The target is a PsiF repeat-containing protein, with this sequence: MNKRPPLSLIAAFFVAGLAVSPGHAQAPVPCEDMLKDLRAKMTTAKLSDADKAKVQALEAKGVERCNADDDKRANEFFTQALKVLGN

The starting binder is a nanobody of 120 residues: EVQLVESGGGLVQAGGSLRLSCAASGFTSEIDYMDWYRQAPGKQRVVVASIDSGGETAYSNSVKGRFTISRDNAKNTVYLQMNSLKPEDTAVYYCAALLLTAGLIIPEYWGQGTQVTVSS

Folding the sequences together gives this model.
């Protein structure tokens, strides 16, 4: 039984205090910004040859998606690359 | 042997629809991404739609709202439903599989492509 609107009397008691918006969806971080962050972290990282190759492959896939205006998928690849750097 | 086989391409008038299929066989590991790419005459190949192993989808801006990627895990097949086709959608469409499992190189596998031609 969905009672969201019918709970108007109790909703006053709930006081939607800190509940700003569950639809607090924001546009993805621009993929160019994540790429810049990834490249900056790579200049100081100490990686095995295998991890470096994996980071570079993930970067390339992310750039491919970034050039296709698919920032969400690009950032998924860049996030995977950043995880390799953090390990 | 690993194989990706595309089908469903053809000639269609603008405003029409086509459904592409990509049947995957011979894979012994989970495929992390199944993608559709296209290459228009004289242009670079670009990704247009992607689906991951969990069913999450992504689309390029040029096809959002018109194309739908879906996956049938029981048949190990990925589909691209293309609606409201435009002449600029004319291209060879390629299916690709990407495995992100551990290893030095991230394996990519490609189909041979299927021609889609949209006449005005």
């Amino acid at each position: 039984m969905n009672k969201r609107p019918p709970l108007s009397l109790i909703a006053a008691f709930f006081v939607a205090g800190l509940a700003v918006s569950p639809g607090h969806a924001q546009a993805p971080v621009p993929c160019e910004d994540m790429l810049k962050d990834l490249r900056a972290k790579m200049t100081t990282a100490k990686l095995s040859d295998a991890d470096k190759a994996k980071v570079q492959a993930l970067e390339a896939k992310g750039v491919e998606r970034c050039n296709a205006d698919d920032d969400k998928r690009a950032n998924e690849f860049f996030t995977q690359a950043l995880k390799v750097l953090g390990n | 042997e690993v194989q990706l086989v595309e089908s469903g391409g053809g000639l269609v008038q603008a405003g029409g629809s086509l459904r592409l299929s990509c049947a995957a066989s011979g894979f012994t590991s989970e495929i992390d991404y199944m993608d559709w790419y296209r290459q228009a005459p004289g242009k670079q190949r670009v990704v247009v739609a992607s689906i991951d192993s969990g069913g999450e989808t992504a689309y390029s801006n040029s096809v959002k709202g018109r194309f739908t990627i879906s996956r049938d895990n029981a048949k190990n097949t990925v589909y691209l439903q293309m609606n409201s086709l435009k002449p600029e959608d004319t291209a060879v469409y390629y299916c690709a599989a990407l495995l992100l499992t551990a290893g030095l190189i991230i394996p990519e596998y490609w189909g041979q492509g299927t021609q889609v031609t949209v006449s005005s």

The site is mostly helical, running from the target's Lys54 to Val84, with Asp69 and Asp70 in a loop. It mixes charged side chains such as Lys61, Arg65 and Arg73 with hydrophobic ones such as Leu58 and Phe77. Numbering is sequential along each chain and follows no antibody scheme.

Every structure here is modelled, and every effect on binding is predicted from those models rather than measured. Each design is built on and compared with the template, meaning the best design so far.

The first design puts threonine in place of Ile105 in the binder's CDR3. The starting nanobody cannot be placed reliably on the target, so the isoleucine has no known partners. In terms of predicted binding, the replacement is neither a gain nor a loss, and the template stays. The threonine finds no lasting contact with the target.

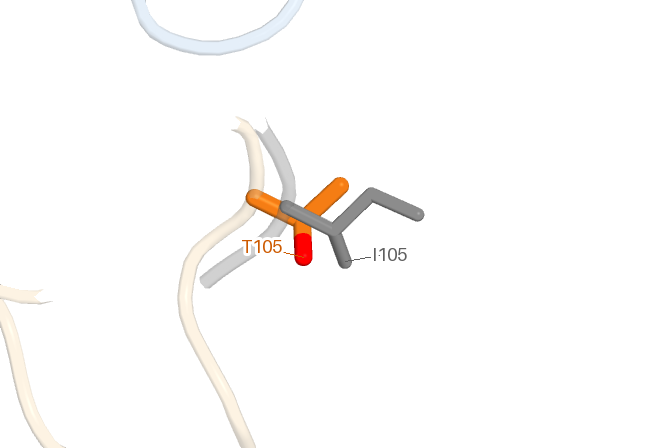
Threonine (orange) in place of Ile105 (gray), with no target residue (blue in other close-ups) near enough to draw. Here and below, any dashes link polar atoms that lie close in one sampled model; the text goes by what most predictions agree on, which may be fewer bonds.

Next comes serine in place of Ala58 in CDR2, again with no reliable picture of the old contacts. Per the model, this probably enhances recognition of the target, and Ser58 joins the template. The serine hydrogen-bonds to the target's Asp70 and rests against Arg73. Adding a hydroxyl with very little bulk likely suits this charged spot.

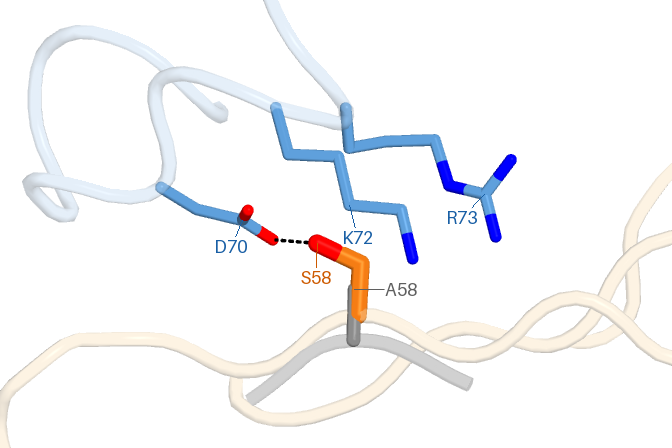
Serine in place of Ala58, beside the target's Asp70, Lys72 and Arg73.

In CDR1, isoleucine goes in place of Tyr33, which lies against the target's Arg73 and Phe77. This variant is expected to leave the nanobody less able to bind, so tyrosine stays. Isoleucine keeps Phe77 but loses Arg73, and the binder shifts, with its Ser58 no longer resting on that arginine. A short, branched side chain probably cannot span both partners as a broad ring does.

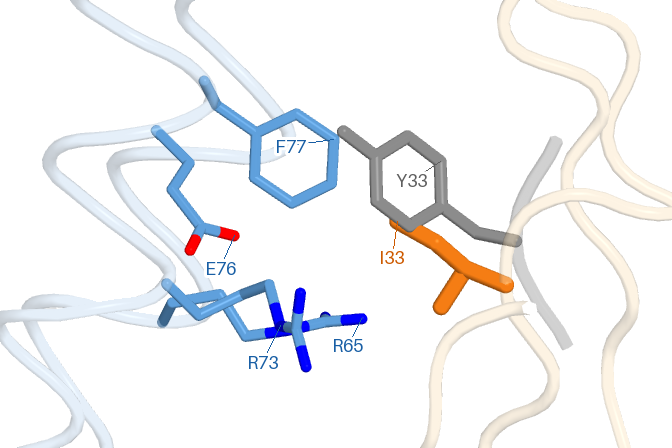
Isoleucine in place of Tyr33, with the target's Arg65, Arg73, Glu76 and Phe77.

One design combines tyrosine in place of Ser50, lysine in place of Tyr59 and histidine in place of Glu108. In the template, Ser50 hydrogen-bonds to the target's Arg73, Tyr59 grazes its Asp70, and Glu108 forms a salt bridge with its Lys61. For predicted binding, the set is a large step backward and is dropped. The binder no longer settles into a dependable position. Crowding near Arg73 or the loss of a charge pair could contribute, but the replacements cannot be judged separately.

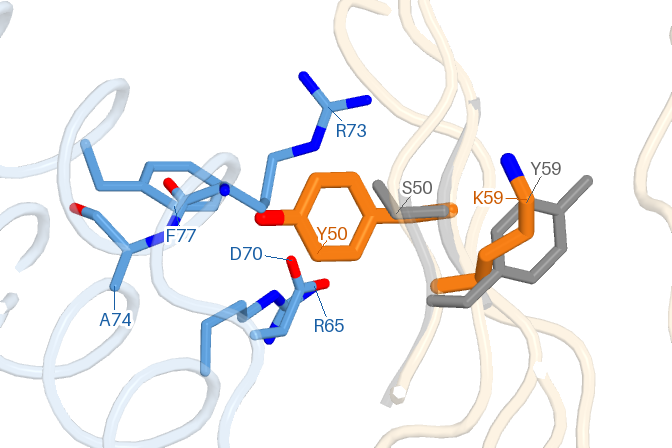
Tyrosine in place of Ser50 and lysine in place of Tyr59, laid onto the template's pose near the target's Arg65, Asp70 and Arg73.

Within CDR3, proline goes in place of Ala102, serine in place of Gly103 and glutamine in place of Glu108. Ala102 has no regular partner, Gly103 brushes the target's Lys54, and Glu108 pairs with its Lys61. The model suggests that recognition is probably left intact, and the template is unchanged. Pro102 and Ser103 behave like their predecessors, Gln108 hydrogen-bonds to Lys61, and the binder's Val47 gains contact with the target's Glu64. The hydrogen bond may stand in adequately for the salt bridge.

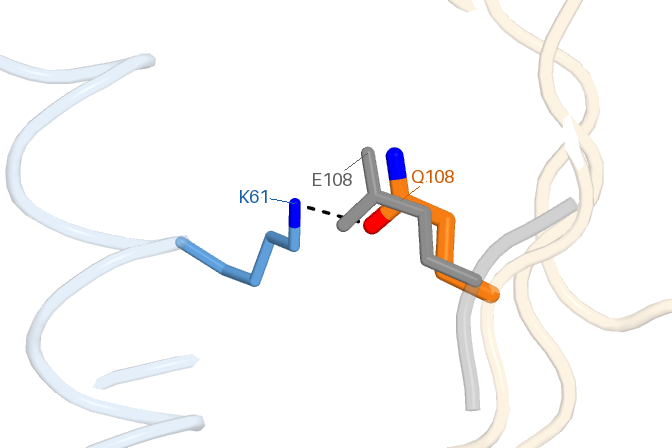
Glutamine in place of Glu108, next to the target's Lys61.

Another design has aspartate in place of Tyr33, glutamate in place of Ser50 and tryptophan in place of Leu100. Tyr33 and Ser50 both meet the target's Arg73, the tyrosine also meets its Phe77, and Leu100 has a backbone hydrogen bond with its Lys54. This variant is predicted to be far less able to bind and is set aside. No trustworthy arrangement of the complex emerges. Acids near an arginine look attractive, but any benefit may be outweighed by the missing ring or the added bulk.

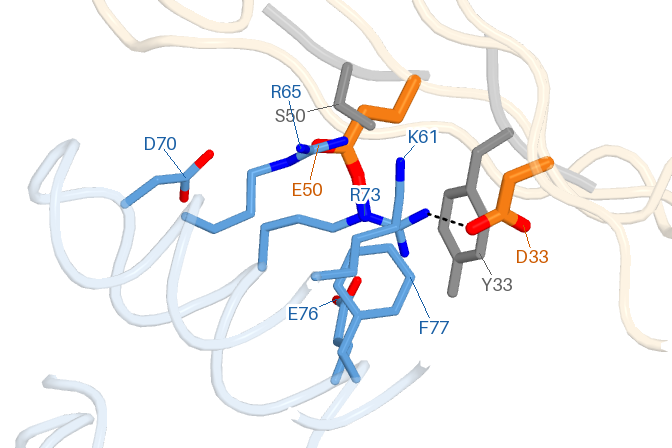
Glutamate in place of Ser50 and aspartate in place of Tyr33, with target residues including Arg65, Arg73 and Phe77.

Glycine in place of Tyr33 removes the side chain that lies against the target's Arg73 and Phe77. In terms of computed binding, this is a major step backward from the template. The model can no longer place the binder with confidence. Isoleucine at least kept Phe77 and cost less, which suggests that side-chain packing matters here, though glycine may also loosen the loop.

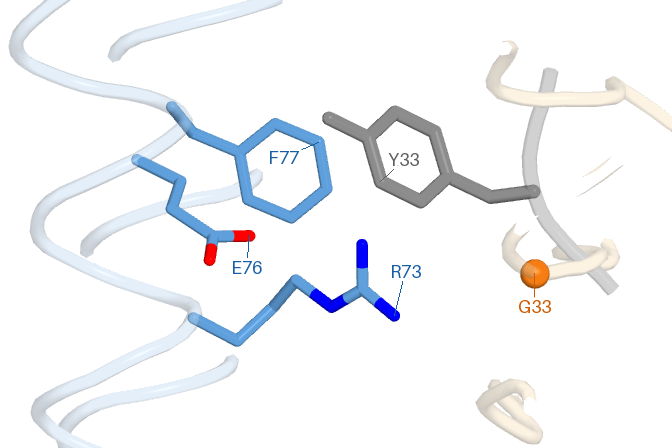
Glycine in place of Tyr33, facing the target's Arg73, Glu76 and Phe77.

Phenylalanine then goes in place of Leu98, a CDR3 residue nestled against the target's Lys61 and Phe77. Per the model, this probably impairs recognition, and leucine is retained. The variant's position on the target is too uncertain for its contacts to be read. Both side chains are hydrophobic, so the larger, stiffer ring may simply be a poor fit.

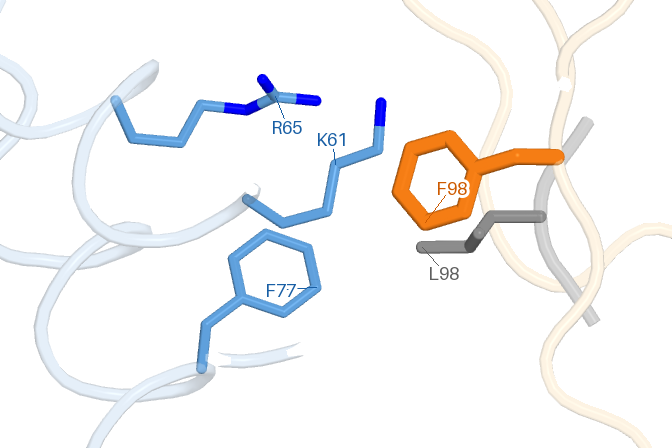
Phenylalanine in place of Leu98, with the target's Lys61, Arg65 and Phe77.

Glutamine in place of Asp35 alters a CDR1 residue that forms a salt bridge with the target's Arg65. The variant is expected to leave the nanobody much less able to bind, so aspartate stays. No reliable binding position remains. Glutamine is neutral and longer, and the likely inference is that the arginine needs a well-placed negative charge opposite it.

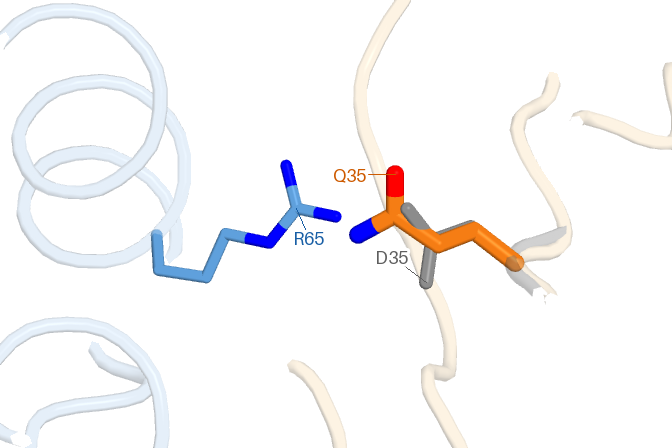
Glutamine in place of Asp35, laid onto the template's pose beside the target's Arg65.

Threonine in place of Ile105 comes up again, now on the template carrying Ser58, where the isoleucine has no consistent target contact. In terms of predicted binding, it is an improvement, and Thr105 is carried forward. The threonine has no regular partner either, but the binder's Val47 now meets the target's Glu64, and its Thr101 gains a backbone hydrogen bond with the target's Lys54. The effect seems indirect and dependent on context, since the same replacement makes little difference to the starting design.

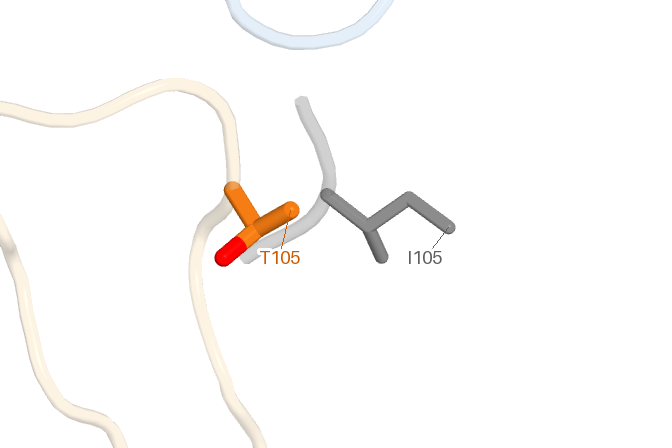
Threonine in place of Ile105, with no target residue close enough to show.

The next design has proline in place of Thr57, isoleucine in place of Leu100 and valine in place of Ile106. Thr57 skims the target's Arg73, Leu100 lightly touches its Leu58 and Gln80, and Ile106 sits against its Lys54 and Leu58. According to the model, the combination probably enhances recognition, and it becomes the template. Pro57 still only skims the arginine, while Ile100 settles against Leu58 and Val106 adds the target's Ala57 to its contacts. A closer hydrophobic fit along the helix is plausible, though no single replacement can take the credit.

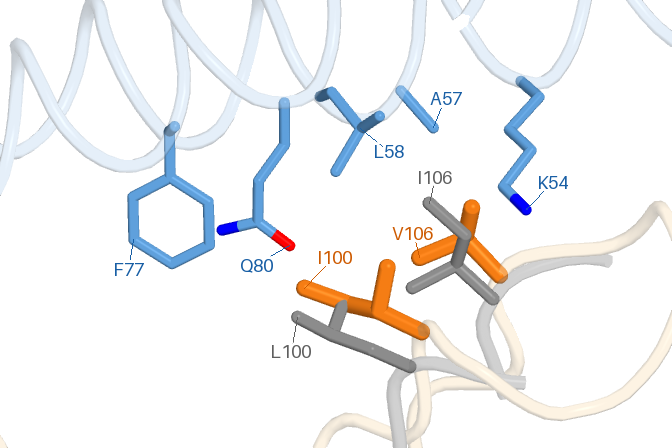
Valine in place of Ile106 and isoleucine in place of Leu100, with the target's Lys54, Ala57, Leu58, Phe77 and Gln80.

Alanine in place of Ser58 is then combined with isoleucine in place of Val106 and glutamine in place of Glu108. Ser58 now hydrogen-bonds to the target's Asp70 and Arg73, Val106 covers its Lys54, Ala57 and Leu58, and Glu108 pairs with its Lys61. This variant is predicted to be less able to bind and is not kept. Ala58 touches Arg73 without the hydrogen bonds, Ile106 keeps the same partners, and Gln108 hydrogen-bonds to Lys61. The binder's Tyr37 and Ile100 also lose their links to the target's Lys61 and Leu58, respectively. The missing hydroxyl is a reasonable suspect, given the earlier comparison of alanine and serine.

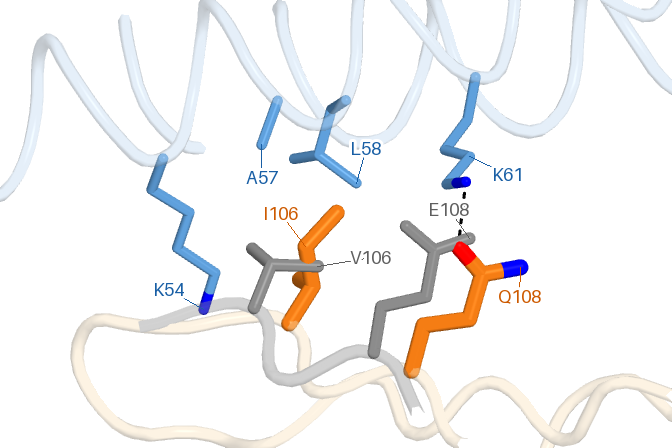
Isoleucine in place of Val106 and glutamine in place of Glu108, along the target's Lys54, Ala57, Leu58 and Lys61.

Glutamine in place of Ser58 changes the same hydrogen-bonding partner of the target's Asp70 and Arg73. For modelled binding, it is a large step backward, and serine stays. The glutamine leans on Asp70 but bonds to neither residue, and the binder's Tyr33, Val47 and Ser60 lose contacts, although its Ile100 gains the target's Gln80. Polarity alone seems insufficient, perhaps because the longer side chain overshoots its partners.

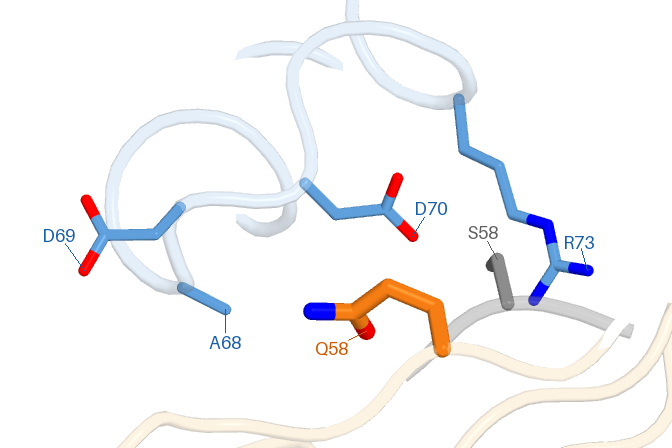
Glutamine in place of Ser58, near the target's Ala68, Asp69, Asp70 and Arg73.

Back in CDR3, serine goes in place of Pro107, which makes no sustained contact with the target. Per the model, this probably improves recognition, and Ser107 enters the template. The serine has no steady partner either. The binder's Leu104, however, moves from the target's Ala50 to its Gln80 and Val84, while Tyr33 gives up a hydrogen bond to that glutamine and Ile100 leaves the target's Leu58. Removing proline's backbone constraint may let the loop lie differently, but the contacts alone do not explain the net gain.

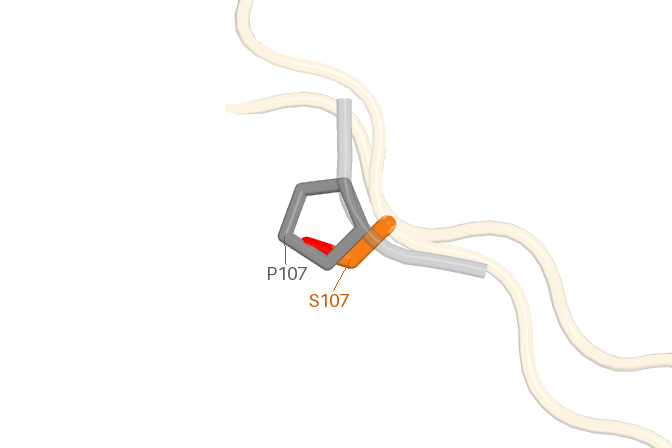
Serine in place of Pro107, with no target residue within drawing range.

Another combination puts serine in place of Asp52, aspartate in place of Tyr59 and glutamine in place of Leu98. Asp52 forms a salt bridge with the target's Arg73, Tyr59 brushes its Ala68 and Asp70, and Leu98 lies against its Lys61 and Phe77. The variant is expected to leave the nanobody less able to bind, and the template stands. Ser52 only grazes Arg73, Asp59 grazes Asp70, and Gln98 keeps Lys61 but loses Phe77. The lost charge pair and the lost hydrophobic contact could each contribute.

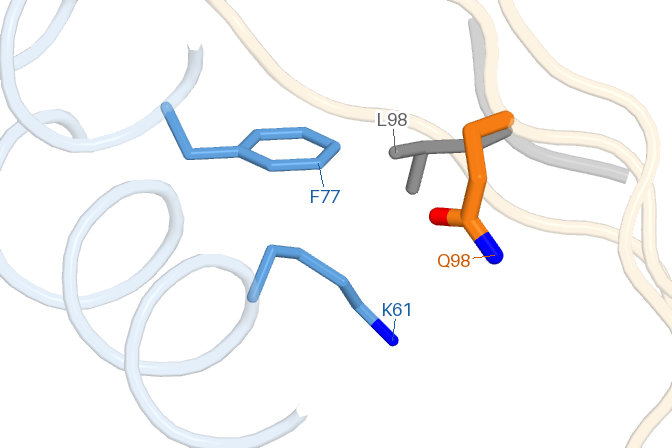
Glutamine in place of Leu98, with the target's Lys61 and Phe77.

Isoleucine in place of Thr105 restores the starting residue where threonine now lightly touches the target's Lys54. In terms of predicted binding, this is neither a gain nor a loss, so threonine remains. The isoleucine rests against Lys54, and the binder's Glu56 gains a salt bridge with the target's Lys72, while Leu104 loses the target's Gln80. These changes may cancel, and the preference at position 105 again seems to depend on the surrounding sequence.

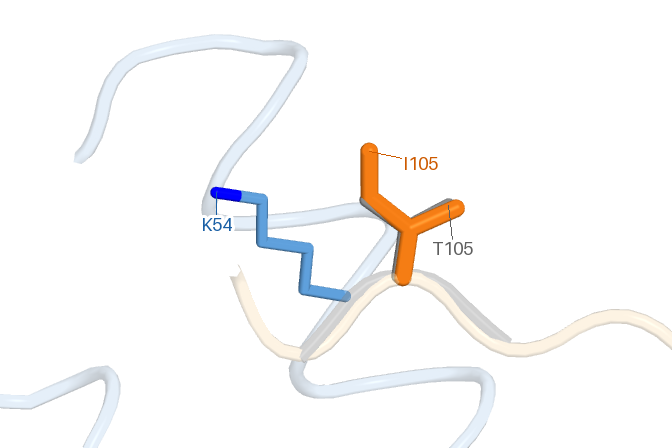
Isoleucine in place of Thr105, beside the target's Lys54.

Valine in place of Ser58 brings a branched hydrocarbon to the position that hydrogen-bonds with the target's Asp70 and Arg73. The model indicates that this probably impairs recognition severely, and it is not adopted. Valine touches both residues but cannot replace the hydrogen bonds, and the backbone bond between the binder's Asn61 and the target's Ala68 disappears. Covering charged groups without offering a polar partner is likely costly.

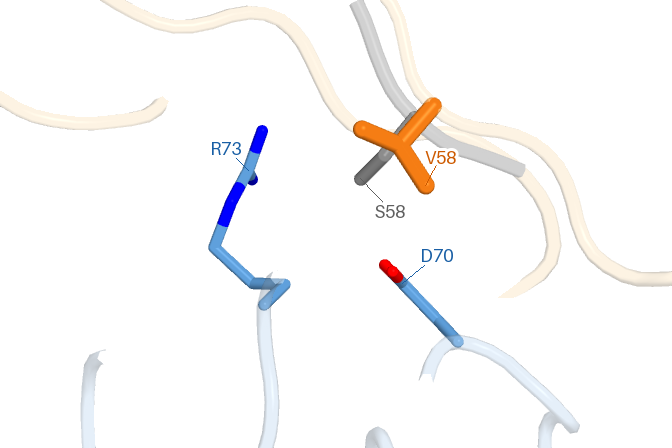
Valine in place of Ser58, with the target's Asp70 and Arg73.

Glutamine in place of Glu108, this time alone, neutralizes the salt-bridge partner of the target's Lys61. The variant is predicted to leave the nanobody about as able to bind, and the template keeps glutamate. Gln108 hydrogen-bonds to the lysine, the binder's Tyr37 loses its own bond to it, and Glu56 gains a salt bridge with the target's Lys72. A neutral polar partner appears to be enough here.

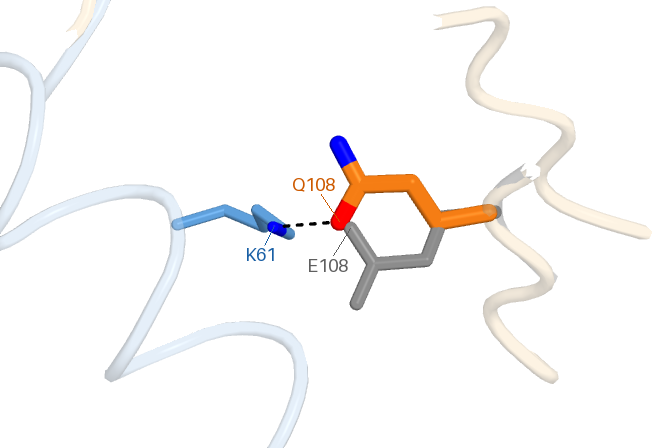
Glutamine in place of Glu108 beside the target's Lys61, with the template laid onto the new pose.

The best design overall is the template as it stands after serine replaces Pro107: EVQLVESGGGLVQAGGSLRLSCAASGFTSEIDYMDWYRQAPGKQRVVVASIDSGGEPSYSNSVKGRFTISRDNAKNTVYLQMNSLKPEDTAVYYCAALLITAGLTVSEYWGQGTQVTVSS

It differs from the start by Pro57, Ser58, Ile100, Thr105, Val106 and Ser107. Its predicted binding is far better, and its interface is modelled with confidence.

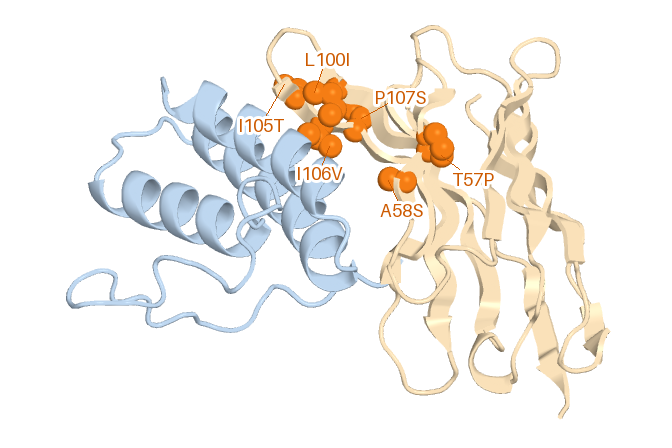
The whole final complex, with the target in pale blue, the binder in pale orange and the side chains that differ from the start as orange spheres.

Against this target, the predictions favor well-fitted polar partners for the charged residues. The clearest case is serine at binder position 58, bonding to the target's Asp70 and Arg73. Asp35 supplies the acid for the target's Arg65, and Asp52 does so for its Arg73, though Asp52 is never tested alone. Opposite the target's Lys61, position 108 accepts glutamate or glutamine. The binder's framework also takes part, with Tyr37 and Val47 around the target's Glu64 and Arg65, and Ser60 and Asn61 at its Ala68.

For the hydrophobic surface, the predictions favor a tyrosine ring at position 33 and leucine at 98, which join Ile100 around the target's Phe77. Aliphatic CDR3 side chains extend the contact, with Val106 on the target's Ala57 and Leu58, and Leu104 on its Gln80 and Val84. Serine is preferred to proline at 107, perhaps for the shape of the loop.

The replacements to avoid, by these predictions, are those that remove the ring at 33, neutralize the acid at 35, put a bulky aromatic at 98, or make position 58 larger or nonpolar.